How does a protein grip a helical surface that is part grease, part charge? Exposed leucines and a tryptophan lie beside lysines and glutamates, and covering them means displacing water from both kinds of side chain. That is the problem posed by this site on a bacterial transcription elongation factor GreA/GreB N-terminal domain-containing protein.

Target: MRMDPQRQEEYRRAYQAWQEQLQALHRVLLEGETMEPPKLKGLLSREARAKERYDQARLALLGLREDSDPFAEVAEG

Starting binder, a nanobody (VHH): EVQLVESGGGLVQPGGSLRLSCAASGSISGVSLMAWYRQAPGKGRELVAGIISGTVPIYADSVKGRFTISRDNAKNTLYLQMNSLRPEDTAVYYCAFIILSRVTDILREYWGQGTLVTVSS

In silico complex, binder last:
Amino acid sequence: MRMDPQRQEEYRRAYQAWQEQLQALHRVLLEGETMEPPKLKGLLSREARAKERYDQARLALLGLREDSDPFAEVAEG
Amino acid sequence: EVQLVESGGGLVQPGGSLRLSCAASGSISGVSLMAWYRQAPGKGRELVAGIISGTVPIYADSVKGRFTISRDNAKNTLYLQMNSLRPEDTAVYYCAFIILSRVTDILREYWGQGTLVTVSS
Repeated sequence: MRMDPQRQEEYRRAYQAWQEQLQALHRVLLEGETMEPPKLKGLLSREARAKERYDQARLALLGLREDSDPFAEVAEG
Repeated sequence: EVQLVESGGGLVQPGGSLRLSCAASGSISGVSLMAWYRQAPGKGRELVAGIISGTVPIYADSVKGRFTISRDNAKNTLYLQMNSLRPEDTAVYYCAFIILSRVTDILREYWGQGTLVTVSS
């Protein structure tokens, strides 16, 4: 079986969305002289939610986990 | 709740190196930004380097290629390796942790007291 194409697309989309939030956050952090707490909070919140969705999409895609074959289930092994 | 203690500042000649450390105490979970800021006399505080969401480093253009930010997760310690130091790097350096609670949606800022770096011949 190959990896799920729908999960690949969600992973790709989630990654792109997260990168866009990072770019917005970089601009504020590097261009401002002072932090504006409400603006920073909003950007950090959006980045965190996008990162979480990316992480979830990555875990779903990697549902093809590393080898956890029946060998690891050998009772009394 | 979180306390930050900086160390590693001092007097160094131009071209020299220093490594700053910021040890965090207390429980830290989900730190949104771990950062080093600096403030030179008569100037505003500026971001030098940071780590967003524990994984993505950023740097001010003035320090790219010379400074490296890093974290030791086991020790809850943030580092700033400063190489090729210049007189314009002279400042008080502050460690900051910014935590956004996903439950309460409250942003908390924690700052150290600062450590002085002087670059002078």

All structures and binding effects here come from computation, not experiment. Numbering is sequential along each chain, with no antibody scheme. Every variant changes the running best nanobody, whose binding loops are CDR1, CDR2 and CDR3.

## Variant 1

Problem: Does Y59L+L100V damage the interface?

Solution: No, it likely benefits binding. In CDR3, the shorter Val100 keeps target Lys41 and trades Ser45 for Leu44, plausibly a better hydrophobic match. CDR2 position 59 only grazes target Leu30, before and after. Neither change can claim sole credit, and both enter the running best, where binder Thr55 also meets target Lys51.

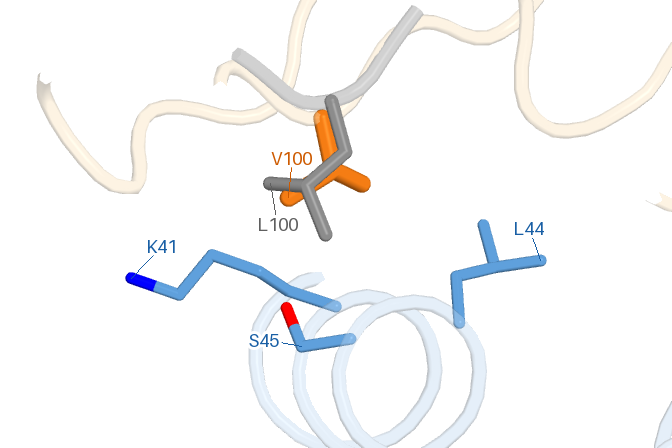
L100V beside target Lys41, Leu44 and Ser45, with the old side chain gray, the new one orange and target residues blue. Only one of the repeated predictions is pictured each time, with dashes for its possible hydrogen bonds; the text goes by what most predictions agree on, which may be fewer bonds.

## Variant 2

Problem: What does V56W+I98L do to binding?

Solution: It impairs predicted binding and is dropped. In CDR2, Trp56 rests against target Trp18 and Leu22, as valine does. In CDR3, Leu98 firms up faint contacts with target Leu40 and Leu44. These contacts do not explain the loss.

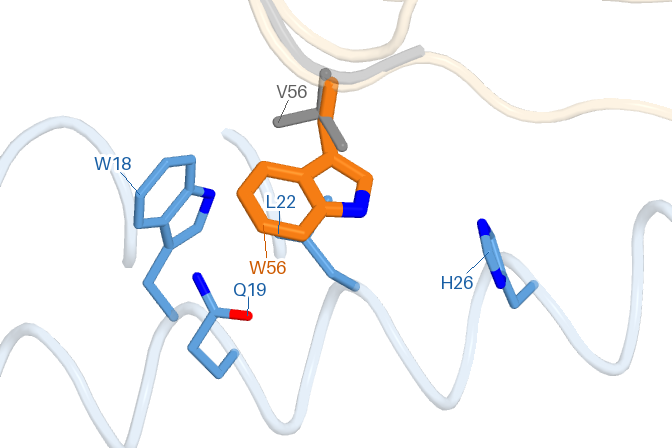
V56W beside target Trp18, Gln19, Leu22 and His26.

## Variant 3

Problem: What verdict does V56W earn alone?

Solution: Unfavourable; predicted binding falls steeply. Binder Val56 nestles against target Trp18 and Leu22, but with tryptophan the nanobody cannot be placed reliably. The large ring may be awkward to accommodate in this version of the binder, which keeps valine.

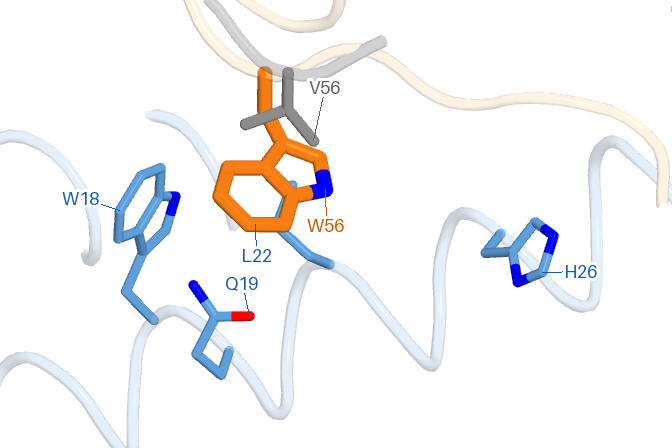
V56W with target Trp18, Gln19, Leu22 and His26.

## Variant 4

Problem: If I98L is made alone, does binding suffer?

Solution: No, it is expected to hold steady. Binder Ile98 skims target Leu40 and Leu44, while leucine settles on Leu44. These equally sized hydrophobic side chains seem interchangeable here, and Ile98 stays.

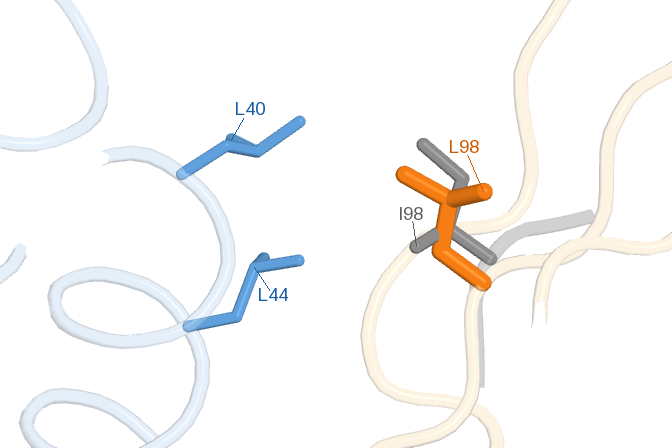
I98L beside target Leu40 and Leu44.

## Variant 5

Problem: How does T55I+V56W affect binding strength?

Solution: Predicted strength decreases sharply. In the running best, Thr55 leans on target Lys51, and Val56 on target Trp18 and Leu22. The variant has no dependable binding arrangement and is discarded. Since V56W alone does similar harm, this says little about T55I.

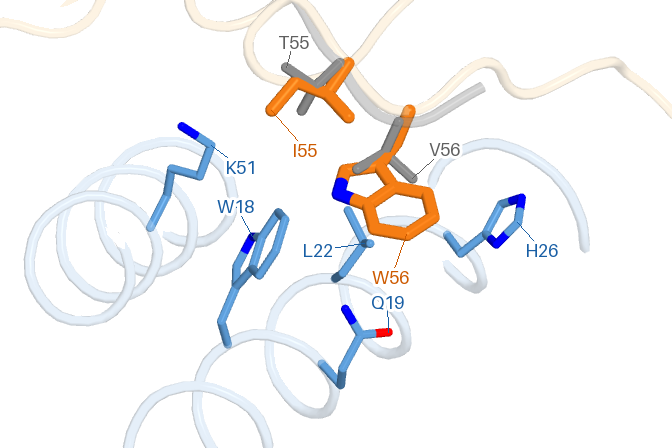
T55I+V56W among target Trp18, Gln19, Leu22, His26 and Lys51.

## Variant 6

Problem: Does P57H damage the interface?

Solution: Yes, binding likely suffers badly. Pro57 in CDR2 makes no consistent target contact, yet histidine leaves the binder's placement uncertain. Contacts offer no explanation, though proline's rigid ring may brace its neighbours. Proline stays.

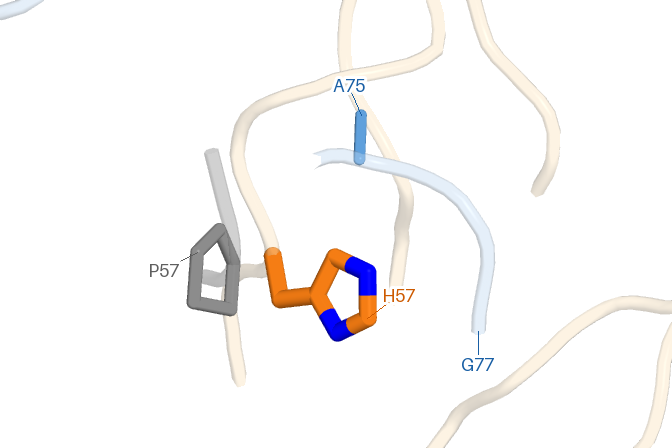
P57H with target Ala75 and Gly77.

## Variant 7

Problem: What does R102D do to binding?

Solution: It severely impairs predicted binding. Arg102 in CDR3 forms a salt bridge with target Glu52, and with aspartate no convincing complex emerges. Replacing an attractive pair with two negative charges is the likely cause, and arginine stays.

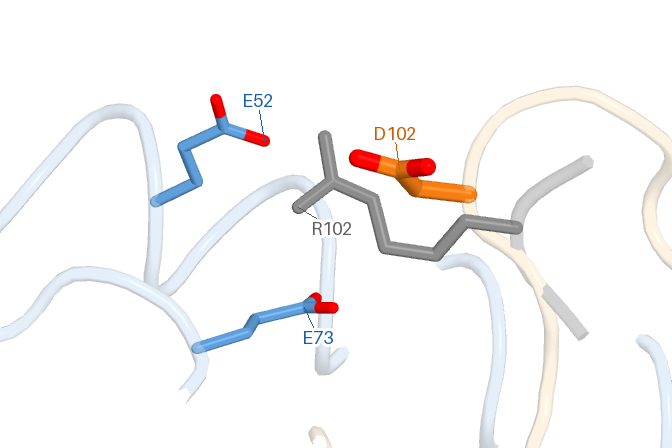
R102D with target Glu52 and Glu73.

## Variant 8

Problem: What is the verdict on D105T+L107R?

Solution: Unfavourable; modelled binding drops a long way. In CDR3, Asp105 holds target Lys41 through a salt bridge and a backbone hydrogen bond, while binder Leu107 covers target Leu40 and Lys41. Removing a negative charge and adding a positive one probably repels that lysine, though the two effects cannot be separated. The variant finds no clear fit and is dropped.

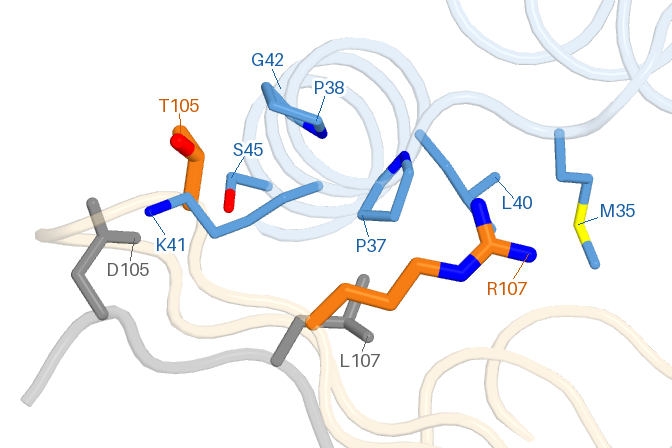
D105T+L107R overlaid on the earlier design's pose, with target Met35, Pro37, Pro38, Leu40, Lys41, Gly42 and Ser45.

## Variant 9

Problem: If V56R is made, does binding suffer?

Solution: Yes, it is predicted to suffer greatly, and valine stays. The binder's hydrophobic contact with target Trp18 and Leu22 gives way to an unresolved interface. Arginine's charged tip is costly to strip of water, so it probably suits this oily patch poorly.

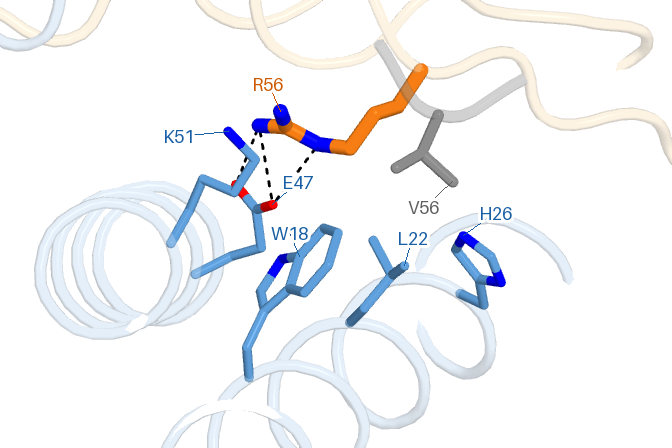
V56R with target Trp18, Leu22, His26, Glu47 and Lys51.

## Variant 10

Problem: What impact does S32Y+S53E have on binding strength?

Solution: Computed strength decreases steeply. Ser32 in CDR1 touches target Leu44, while Ser53 in CDR2 hydrogen-bonds to target Glu47 and lies against Lys51. Tyrosine may crowd the interface, or glutamate may repel Glu47. With both changed and no trustworthy placement, the cause is open. Both serines stay.

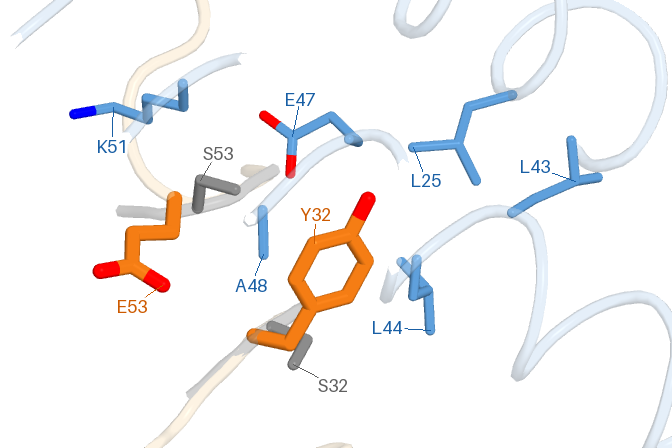
S32Y+S53E overlaid on the earlier design's pose, with target Leu25, Leu43, Leu44, Glu47, Ala48 and Lys51.

## Variant 11

Problem: Does S32N harm the interface?

Solution: No, it likely benefits binding, and Asn32 joins the running best. Asparagine is polar like serine and a little longer. Both touch target Leu44, so the contacts leave the gain unexplained.

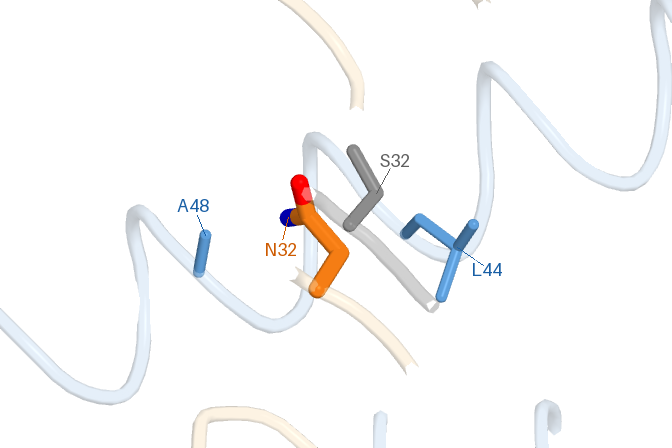
S32N beside target Leu44 and Ala48.

## Variant 12

Problem: What does N32R+I52N do to binding?

Solution: It greatly impairs predicted binding, yields no reliable complex and is dropped. Ile52 in CDR2 sits against target Leu22, Leu25 and Glu47, and a polar amide probably serves those leucines poorly. Replacing binder Asn32 with a long, charged arginine beside target Leu44 could also contribute.

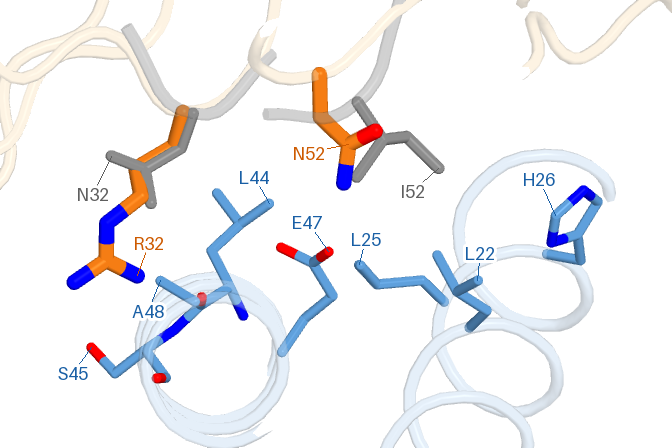
N32R+I52N overlaid on the earlier design's pose, with target Leu22, Leu25, His26, Leu44, Ser45, Glu47 and Ala48.

## Variant 13

Problem: What verdict does I52M+R102S earn?

Solution: Unfavourable; predicted binding plunges, and the binder's position becomes uncertain. Flexible methionine may fit target Leu22, Leu25 and Glu47 less snugly than branched isoleucine, and serine cannot reproduce the salt bridge to target Glu52. Either could be responsible, and neither is kept.

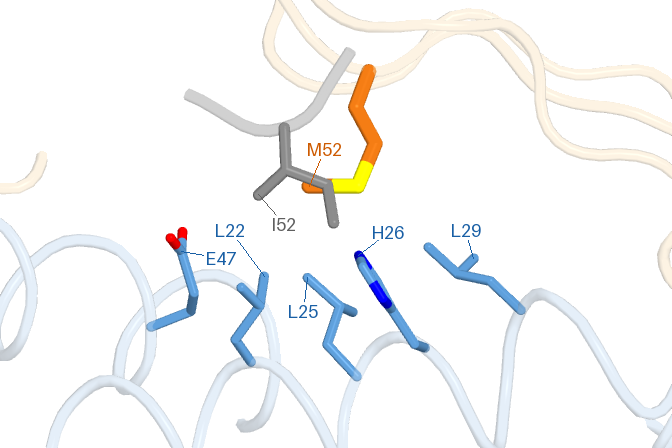
I52M among target Leu22, Leu25, His26, Leu29 and Glu47.

## Variant 14

Problem: If V56W is made now that the binder carries Asn32, does binding suffer?

Solution: No, it is expected to hold steady. Tryptophan keeps target Trp18 and Leu22 and also reaches Gln19. Only S32N distinguishes this from variant 3, so tolerance of the ring appears to depend on the rest of the binder. The extra contact brings no clear benefit, and Val56 stays.

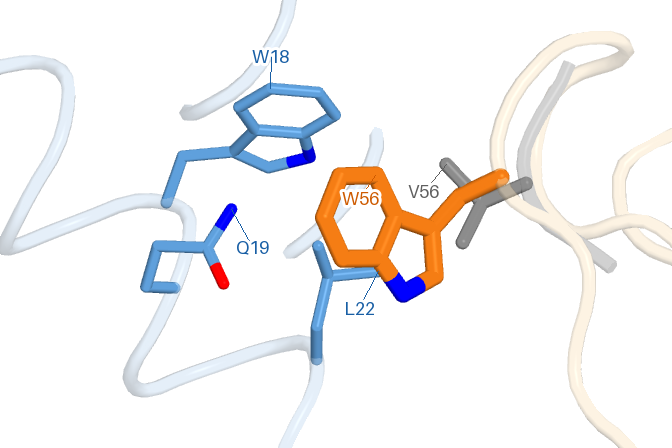
V56W beside target Trp18, Gln19 and Leu22.

## Variant 15

Problem: How does I58Y affect binding strength?

Solution: Predicted strength decreases drastically. Ile58 in CDR2 fits against target His26, Leu29 and Leu30, whereas the tyrosine variant has no settled orientation. A broad ring with a polar tip may be too much for this spot. Isoleucine stays.

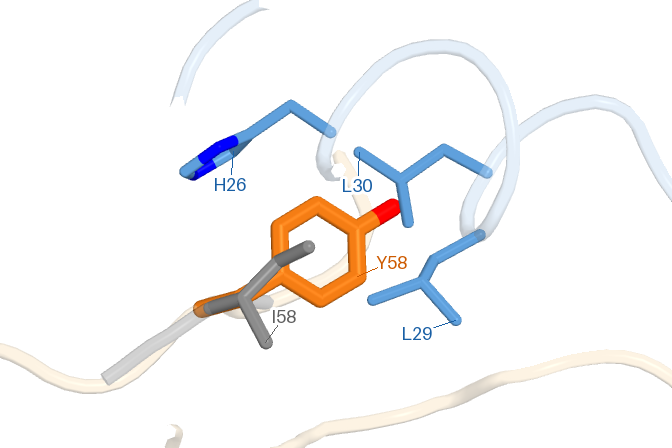
I58Y overlaid on the earlier design's pose, with target His26, Leu29 and Leu30.

## Variant 16

Problem: Does T55I alone damage the interface?

Solution: No, it likely benefits binding, and Ile55 enters the running best. By this stage binder Thr55 only brushes target Lys51. Isoleucine presses against both Lys51 and target Trp18, probably because its hydrocarbon suits the lysine's stem and the aromatic ring.

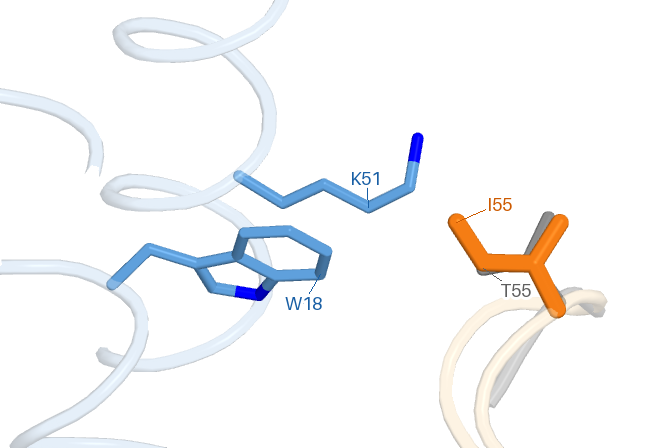
T55I beside target Trp18 and Lys51.

## Variant 17

Problem: What does S53R+R102E do to binding?

Solution: It severely impairs predicted binding and is dropped. Binder Arg53 replaces serine's hydrogen bond to target Glu47 with a salt bridge and touches Ala48, but brings positive charge close to target Lys51. Binder Glu102 loses the bridge to target Glu52. Binder Ile52, Val56 and Ile98 also lose target Glu47, Trp18 and Leu44, respectively. The new bridge apparently cannot repay these costs.

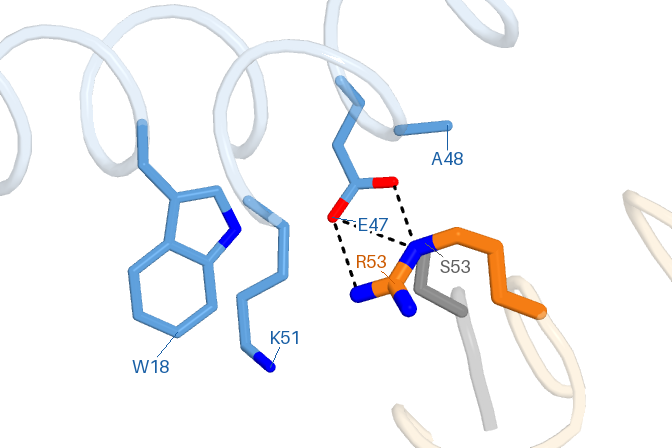
S53R with target Trp18, Glu47, Ala48 and Lys51.

## What this target wants

The overall best is variant 16, carrying S32N+T55I+Y59L+L100V. It is predicted to bind far better than the start, with moderate confidence in its modelled interface.

Final sequence: EVQLVESGGGLVQPGGSLRLSCAASGSISGVNLMAWYRQAPGKGRELVAGIISGIVPILADSVKGRFTISRDNAKNTLYLQMNSLRPEDTAVYYCAFIIVSRVTDILREYWGQGTLVTVSS

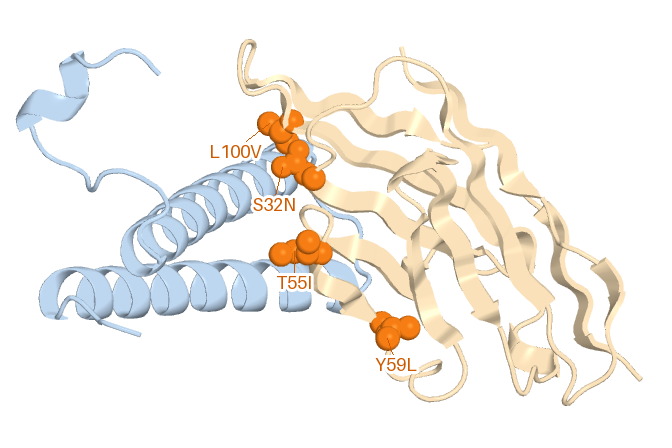
The final complex, with the target pale blue, the binder pale orange and side chains that differ from the start as orange spheres.

The predictions favor branched hydrophobic side chains at binder positions 52, 55, 56 and 58, covering the target's helical face from Trp18 to Leu30. Binder Leu33 and framework Leu47 add contact with target Leu29. A second aliphatic group, binder Ile98, Val100 and Leu107, covers target Leu40, Lys41 and Leu44, with asparagine preferred to serine at nearby binder position 32.

They also favor matched polar partners: binder Arg102 for target Glu52, binder Asp105 for target Lys41, and small binder Ser53 for target Glu47.

In the binder, they discourage negative charge at 102, arginine at 56, histidine in place of Pro57 and tyrosine at 58. Tryptophan at 56 is neutral at best. Bulky residues at 32, charges at 53 and replacements at 52, 105 or 107 also look risky, though that evidence comes only from paired changes.